# Redesigning a minibinder against a glyoxalase family protein

The target is a glyoxalase family protein from Pararhodospirillum photometricum.

Target sequence: MPMDHGHFCWNELLTWDIDAAKAFYATLYGWTYDASGRDDGYWIAWNNGQPAAGLFQMTPERFAGVPAHWFAYIADQDVDASLARLVAQGGTVVRESFVVGDMRMAIVRDAGGAFFGLCQKLGDEA

Starting binder sequence: QEEELEKLLRKLLIRLLRKNIDEAEKDPEFKAAAASGNSFEYYIELLAAYAAAVQHYRSVRKKIKKKLKKQ

The predicted pose of the binder on its target:
Amino acid sequence: MPMDHGHFCWNELLTWDIDAAKAFYATLYGWTYDASGRDDGYWIAWNNGQPAAGLFQMTPERFAGVPAHWFAYIADQDVDASLARLVAQGGTVVRESFVVGDMRMAIVRDAGGAFFGLCQKLGDEA
Amino acid sequence: QEEELEKLLRKLLIRLLRKNIDEAEKDPEFKAAAASGNSFEYYIELLAAYAAAVQHYRSVRKKIKKKLKKQ
């Protein structure tokens, strides 16, 4: 849960049937859900009073051929430095680093082709 | 009232989700990805903005809980 460098910090489920997914994880783990409040198919799952995961309903217009999958984010203390290093290690930058809110984010593929996100907390830590 | 606080914190997260998407939608690269049709890039942009909002929420929640604990 903490933004410790090299640790997973968030996971999002991309699914073709969000109602079935919500029921599945509610049954297994007792997750409850809030919609994002926008009509974009995104939900926050809650467990024990904490955010557990994001759930996202894929649509055929944008996601044809994409299997349902989990998408992970790894906390990173210097995303830009890590992007330079991961390319040298056979990785691919899918989305160059950008800032949203107090986070620097990037989207990449590892050397085997797996997608994941990098997250860097900006500004607030001393 | 811990139950009342938790309800307010859930509403805070939803507000932060909306704020981050509003900010992201102003970015030219997000706009280009949104216009691209069948693109992994668009949903990656959207999901990243939500992931960032969750991390911000966790930081704010931690500060609030520390303040209440010191009282």
């Amino acid at each position: 849960m903490p933004m410790d460098h090299g640790h997973f910090c968030w996971n999002e489920l991309l699914t073709w049937d969000i109602d079935a997914a919500k029921a599945f994880y509610a049954t297994l783990y007792g997750w409850t859900y809030d919609a994002s409040g926008r009509d974009d198919g995104y939900w926050i799952a809650w467990n024990n009073g904490q955010p557990a995961a994001g759930l996202f309903q894929m649509t055929p217009e944008r996601f044809a051929g994409v299997p349902a999958h989990w998408f992970a984010y790894i906390a990173d203390q210097d995303v830009d430095a890590s992007l330079a290093r991961l390319v040298a290690q056979g990785g691919t930058v899918v989305r160059e680093s950008f800032v949203v809110g107090d986070m620097r984010m990037a989207i990449v593929r590892d050397a085997g082709g797996a997608f994941f996100g990098l997250c860097q907390k900006l500004g607030d830590e001393a | 009232q811990e139950e009342e606080l938790e309800k307010l914190l859930r509403k805070l997260l939803i507000r932060l989700l909306r704020k981050n998407i509003d900010e992201a939608e102003k970015d030219p690269e997000f706009k280009a990805a949104a216009a691209s049709g069948n693109s992994f890039e668009y949903y990656i942009e959207l999901l990243a903005a939500y992931a960032a909002a969750v991390q911000h929420y966790r930081s704010v929640r931690k500060k609030i809980k520390k303040k209440l604990k010191k009282q």

Every structure and every effect on binding described here is a computed prediction, not a measurement.

## Helix 3 and the target's strands

The first candidate carries Glu41Asp, Tyr43Phe and Leu47Glu, all in the binder's third helix, and its interface is predicted to bind worse than the starting one. Leu47 lies against target Glu12, Leu14, Tyr42 and Phe56. A glutamate there brings negative charge close to Glu12, a likely penalty. Binder Phe43 keeps its aromatic neighbours, and position 41 has no stable contact either way.

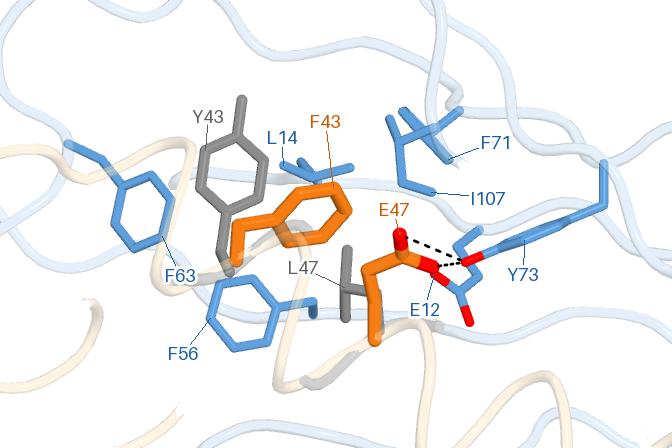
Leu47Glu and Tyr43Phe near target Glu12, Phe56, Phe71 and Tyr73, with old side chains gray, new ones orange and target residues blue. The close-ups each come from a single predicted structure, whose polar contacts are dashed; the text goes by what most predictions agree on, which may be fewer bonds.

Introducing Glu25Ala, Asn38Glu and Leu47Gln into the starting binder lowers its predicted affinity. Ala25, in helix 1, gives up a salt bridge to target Arg38, while loop position 38 only grazes the target before and after. Gln47 is neutral, but still puts a polar group against target Phe71 and Tyr73, so the trouble here may go beyond charge.

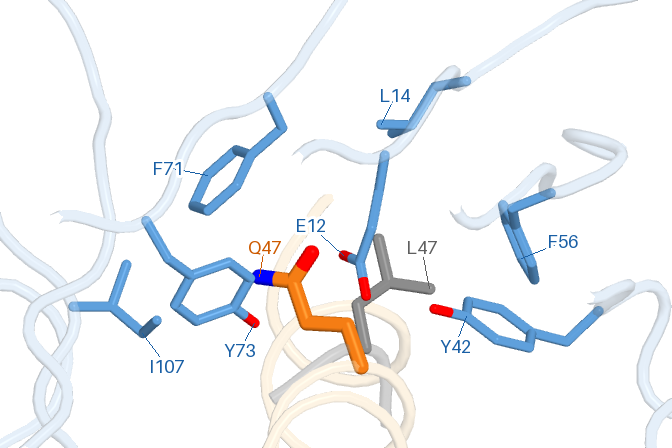
Leu47Gln among target Glu12, Leu14, Phe71 and Tyr73.

The binder bearing Tyr43Arg, Leu47Gln and Ala52Pro is predicted to fall far short of the start. Arg43 leaves target Phe56 and hydrogen-bonds to His69, and Gln47 bonds to target Glu12. Pro52 touches more of the target than alanine does, but proline lacks the amide hydrogen a helix needs. Distortion could explain why binder Ala48 loses its backbone bond to target Tyr73.

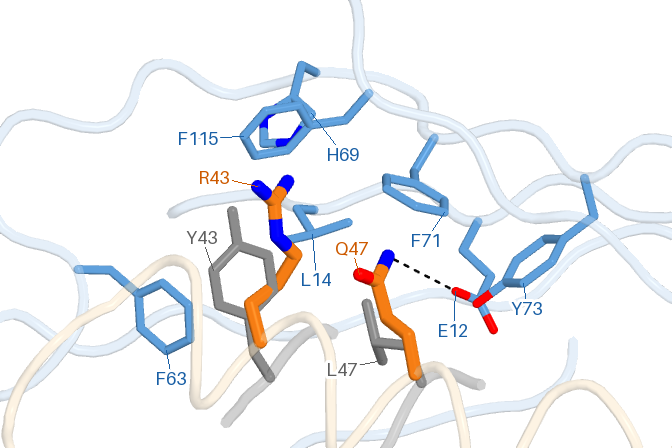
Leu47Gln and Tyr43Arg with target Glu12, Phe63, His69 and Tyr73.

Together, Leu17His, Gln55Met and Arg58Tyr make predicted binding much weaker than at the start. Gln55 and Arg58, further along helix 3, both hydrogen-bond to the backbone of target Cys9. Neither replacement does, although Tyr58 keeps a bond to target Pro51. In helix 1, His17 holds on to target Ile44 but loses Ser36, so either helix could contribute to the drop.

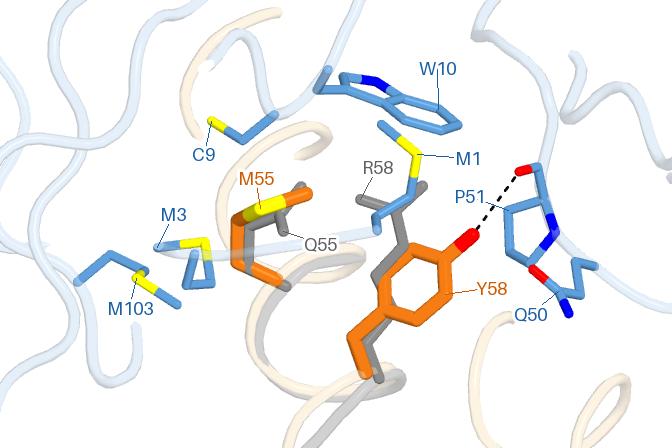
Gln55Met and Arg58Tyr beside target Met3, Cys9, Trp10 and Pro51.

For the Leu47Gln, Ala51Val and Val54Ile variant, the modelled interface binds far worse than the starting one. Ala51 fits against target Trp10 and Tyr73, whereas valine trades Trp10 for Met105. Ile54 exchanges target Pro51 for target Ile44, and binder Ala48 again loses its bond to Tyr73. Added bulk may be holding the helix away, compounding the polar residue at 47.

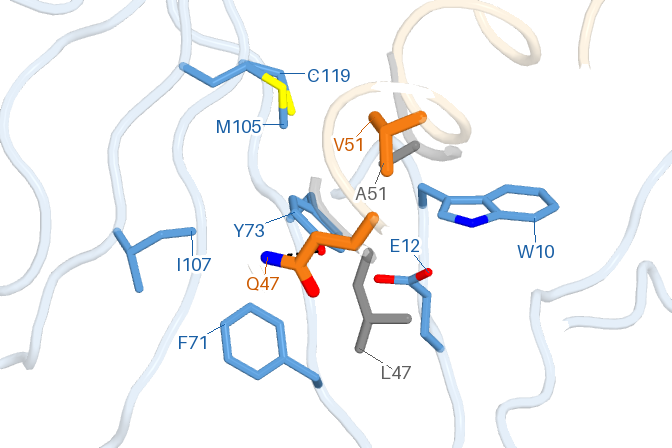
Leu47Gln and Ala51Val against target Trp10, Glu12, Tyr73 and Met105.

## The aromatic patch and the polar rim

Introducing Glu29Val, Phe40Tyr and His56Gln raises predicted affinity over the start, and this becomes the best design so far. Phe40, early in helix 3, rests on target Phe115. Tyrosine keeps that contact, adds Phe63 and hydrogen-bonds to His69, suiting an aromatic patch with a polar partner. That is a plausible source of the gain, though it is not isolated. Val29, in helix 2, still touches target Arg95 without the salt bridge, and Gln56 moves from target Asp102 to Met103.

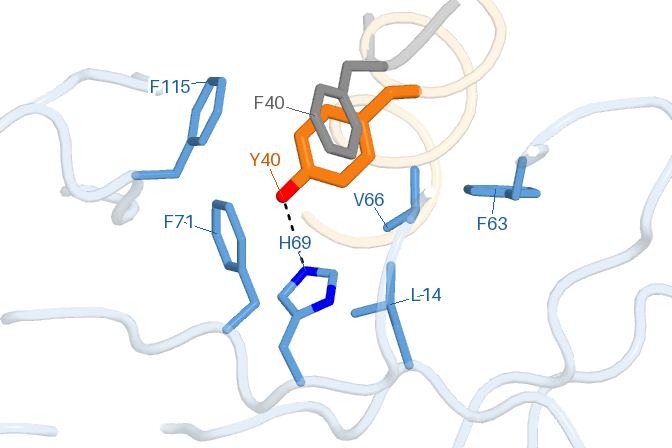
Phe40Tyr among target Phe63, His69, Phe71 and Phe115.

With Arg10Lys, Leu17Ala and Tyr50Lys added, the binder is predicted to underperform this new best. Lys10 preserves the salt bridge to target Asp34 and the contact with Trp46. Ala17 no longer reaches target Ile44, and Lys50 replaces the ring lying against target Tyr42 with a flexible chain. Its new salt bridge to target Asp40 apparently cannot make up for these losses.

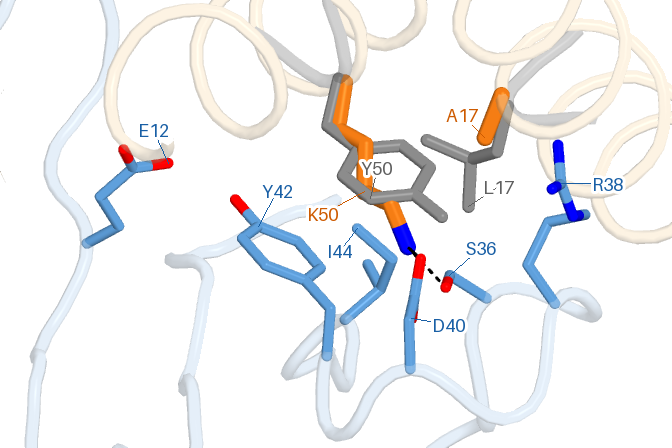
Tyr50Lys and Leu17Ala near target Ser36, Asp40, Tyr42 and Ile44.

Tyr40Pro, Tyr50Phe and Gln55Ile make computed binding weaker than in the best design so far. Pro40 loses the hold on target Phe63, His69 and Phe115. Phe50 keeps its neighbours but has no hydroxyl to offer target Asp40, and Ile55 cannot bond to the backbone of target Cys9. Each mutation removes a hydrogen bond, so the blame cannot be assigned to one.

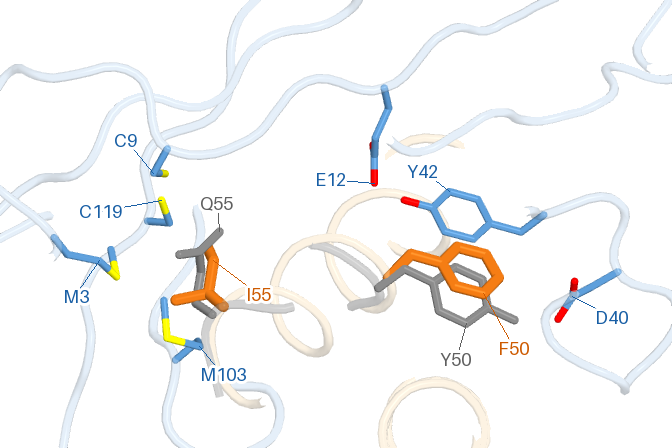
Tyr50Phe and Gln55Ile with target Cys9, Asp40, Tyr42 and Met103.

For the Arg18Ser, Glu45Asn and Arg61Lys variant, the interface is expected to bind about as well as the best design so far, and the mutations are not kept. Ser18 hydrogen-bonds to target Arg38, Asn45 turns a salt bridge with target Arg95 into a hydrogen bond, and Lys61 shifts from target Gln50 to the backbone of Gly49. These polar contacts seem fairly exchangeable.

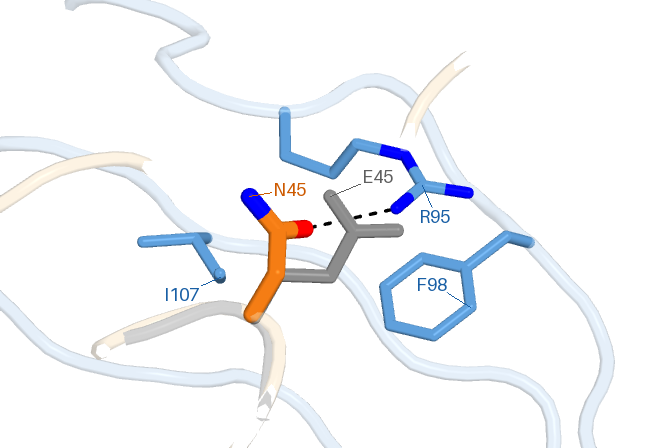
Glu45Asn beside target Arg95, Phe98 and Ile107.

Introducing Ile21Met, Ser39Asp and Leu47Gly increases predicted affinity, and all three are carried forward in the best design so far. Met21 lies on target Arg38 as isoleucine does. Asp39 makes a main-chain hydrogen bond with target Arg62 and touches Phe63. Gly47 sheds the leucine's packing but recovers a backbone bond to target Tyr73, while binder Tyr40 gains target Leu14 and Phe71. Glycine usually costs helix stability, but here the missing side chain may let the helix settle closer.

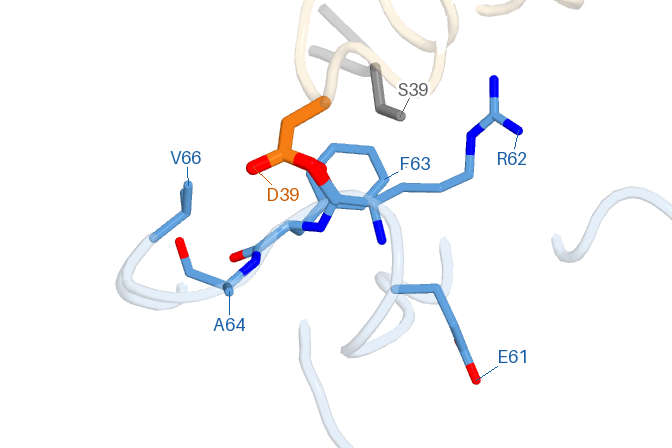
Ser39Asp next to target Glu61, Arg62 and Phe63.

## Helices 1 and 3 along the target's edge

The binder bearing Glu23Asp, Arg58His and Arg61Leu is predicted to trail the best design so far. Glu23 reaches target Val100 and the backbone of Gly101, which the shorter aspartate does not. His58 touches target Pro2 and Pro51 but loses arginine's bonds to the Cys9 and Pro51 backbones, and Leu61 lets go of target Gln50. The lost hydrogen bonds are a likely cost.

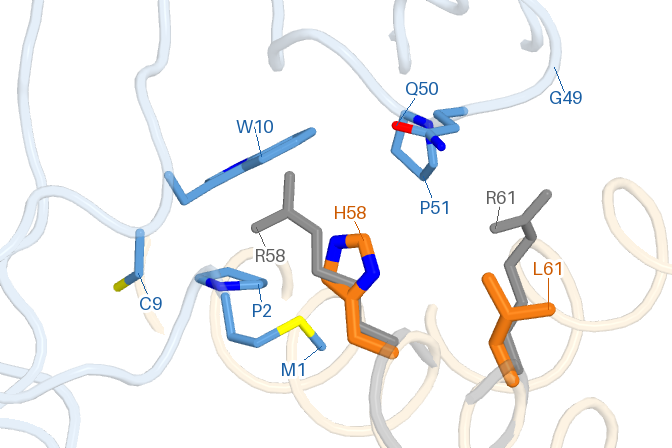
Arg58His and Arg61Leu near target Pro2, Cys9, Gln50 and Pro51.

Arg10Thr, Leu17Gln and Gln55Lys make predicted binding far weaker. In the best design so far, Arg10 engages target Thr32, Asp34 and Trp46, Leu17 covers target Ser36 and Ile44, and Gln55 bonds to target Cys9. The mutant cannot be placed reliably on the target, so there are no new contacts to explain the result.

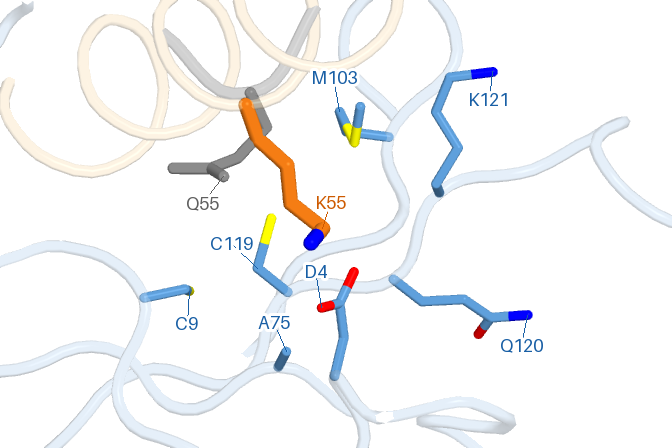
Gln55Lys with target Cys9, Met103, Cys119 and Lys121.

For the Glu23Tyr, Tyr50Asn and Ala51Tyr variant, the modelled interface binds far worse than the best design so far. Tyr23 finds no lasting partner, and Asn50 retains target Tyr42 but loses Ser36 and Asp40. Tyr51 adds target Cys9, Met105 and Cys119, yet a large ring in an alanine's space may crowd the interface. More contacts need not mean a better fit.

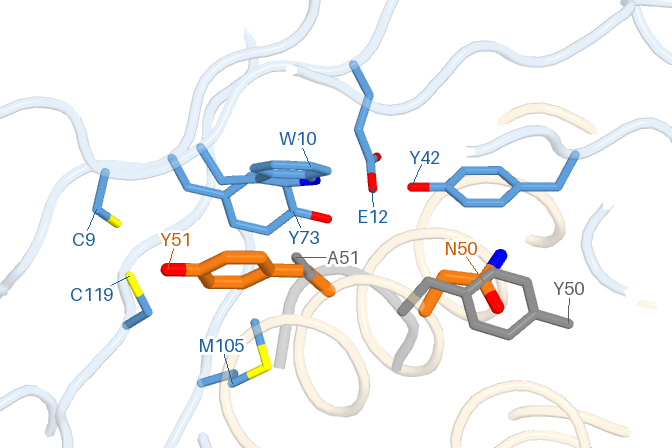
Ala51Tyr and Tyr50Asn among target Trp10, Tyr42, Tyr73 and Met105.

Introducing Met21Ala, Tyr42Arg and Glu45Asp into the best design so far sharply decreases its predicted affinity. The binder's Tyr42 lies against target Arg62, and an arginine in its place makes no stable contact, perhaps because the like charges repel. Ala21 still touches target Arg38 and Asp45 still pairs with target Arg95, so the contacts only partly explain a loss this large.

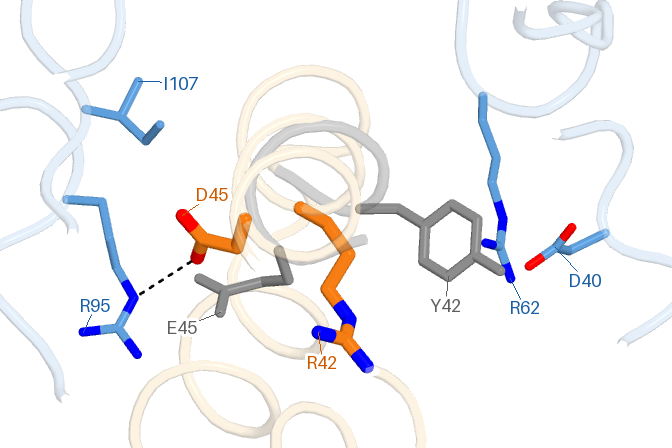
Glu45Asp and Tyr42Arg near target Arg62 and Arg95.

The binder bearing Leu17Ile, Tyr50Arg and Arg58Lys is expected to underperform the best design so far. Ile17 loses target Ser36. Arg50 forms a salt bridge with target Glu12 but abandons Ser36 and Asp40. Lys58 bonds to the backbone of target Cys9 but not Pro51, suggesting that arginine's broad guanidinium group does a job that charge alone cannot.

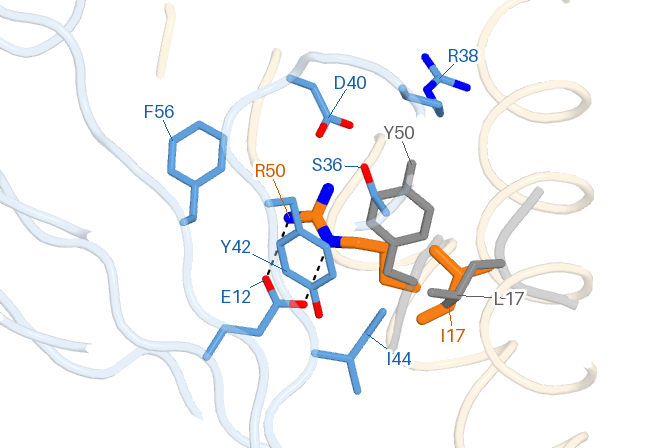
Tyr50Arg and Leu17Ile with target Glu12, Ser36, Asp40 and Ile44.

Asp39Ser, Leu46Met and Gln55Leu make predicted binding little different, and the best design so far stays as it is. Ser39 still bonds to the backbone of target Arg62, hinting that aspartate is not essential to the earlier gain. Met46 keeps target Asp40 and Phe56 but loses target Tyr42. Leu55 gives up the bond to target Cys9 while adding contacts with Met3 and Cys119, so hydrophobic packing may compensate.

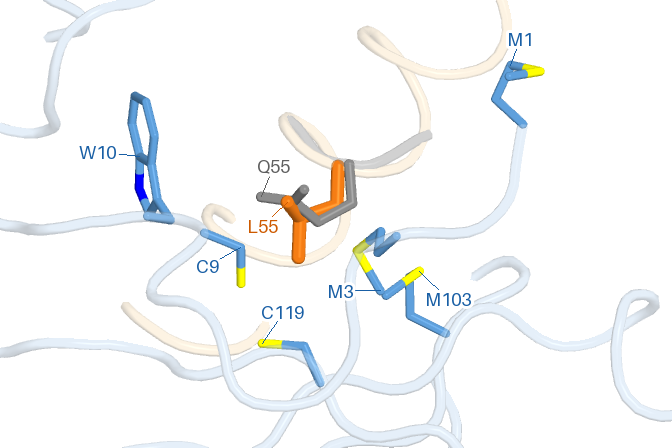
Gln55Leu among target Met3, Cys9, Met103 and Cys119.

## Helix 3 between target Met105 and Pro51

For the Glu45Pro, Ala52Pro and Tyr57Leu variant, the interface is predicted to bind far worse than the best design so far. Pro45 loses the salt bridge to target Arg95. Pro52 keeps target Met103 and Met105, and Leu57 keeps target Trp46 and Pro51. With those partners retained, the likelier problem is that two prolines disrupt the main binding helix.

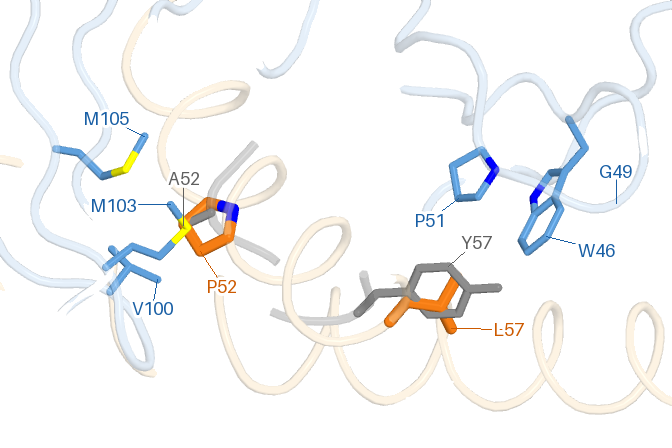
Ala52Pro and Tyr57Leu against target Trp46, Pro51, Met103 and Met105.

Introducing Ala48Val, Arg58Phe and Arg61Glu into the best design so far lowers its computed affinity. Val48 keeps the backbone bond to target Tyr73 and extends its packing to Ile107, and Glu61 hydrogen-bonds to target Gln50. Phe58 is the clearest suspect, since it leans on target Pro51 but cannot donate arginine's hydrogen bonds.

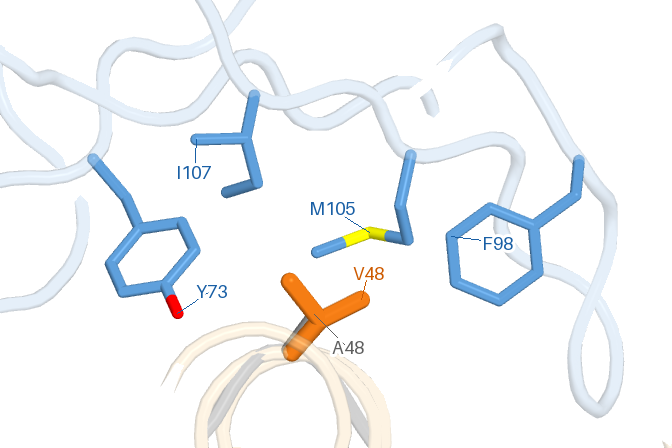
Ala48Val among target Tyr73, Phe98, Met105 and Ile107.

The binder bearing Ile14Leu, Leu17Ile and Arg58Phe is predicted to do worse than the best design so far. The helix 1 changes are conservative: Leu14 moves from target Asp34 to Ser36, which Ile17 vacates. Phe58 again forfeits the backbone bonds, and binder Val54 loses target Pro51, as it does in the other Phe58 candidate. The repetition points to position 58 without isolating it.

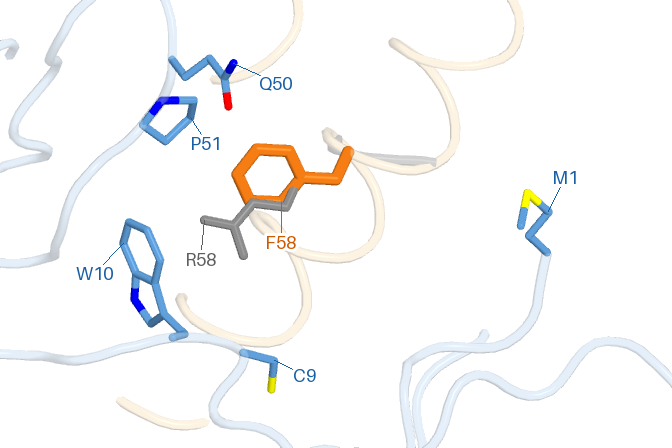
Arg58Phe beside target Cys9, Trp10 and Pro51.

## The whole interface

The best design overall comes from the tenth candidate and combines Ile21Met, Glu29Val, Ser39Asp, Phe40Tyr, Leu47Gly and His56Gln. It is predicted to bind far better than the start, with a confidently modelled interface.

Final binder sequence: QEEELEKLLRKLLIRLLRKNMDEAEKDPVFKAAAASGNDYEYYIELGAAYAAAVQQYRSVRKKIKKKLKKQ

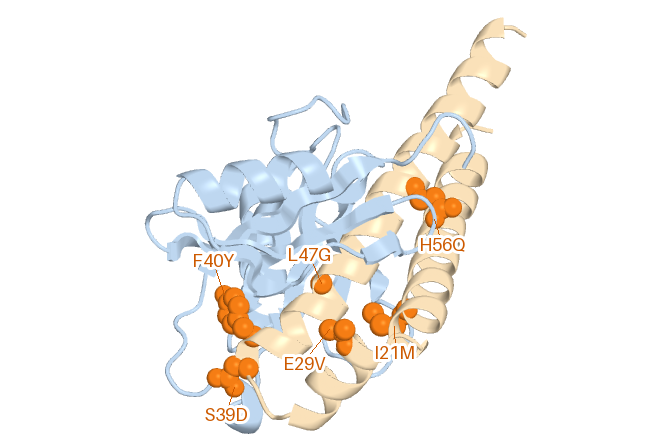
The final complex, with the target pale blue, the binder pale orange and side chains that differ from the start as orange spheres.

The predictions favor an unbroken helix 3 with small residues facing the target's strands around Trp10, Tyr73 and Met105: glycine at 47 and alanines at 48, 51 and 52. Aromatic side chains flank this stretch. Binder Tyr40, Tyr43 and Tyr50 each combine packing with a hydrogen bond, to target His69, Glu12 and Asp40 respectively. Further along, arginine is favored at 58, bridging the backbones of target Cys9 and Pro51.

Helix 1 supports the interface with Leu13 and Leu17 on target Ile44, Arg10 on target Asp34, and Glu23 reaching target Gly101. There appears to be room for other polar residues at binder positions 18, 39, 45 and 61, and for leucine at 55.

Because the mutations come in groups, these preferences remain inferences. On that evidence, the predictions disfavor long polar side chains at 47, added bulk at 51, prolines in helix 3, positive charge facing target Arg62, and replacing binder Leu17, Tyr50 or Arg58.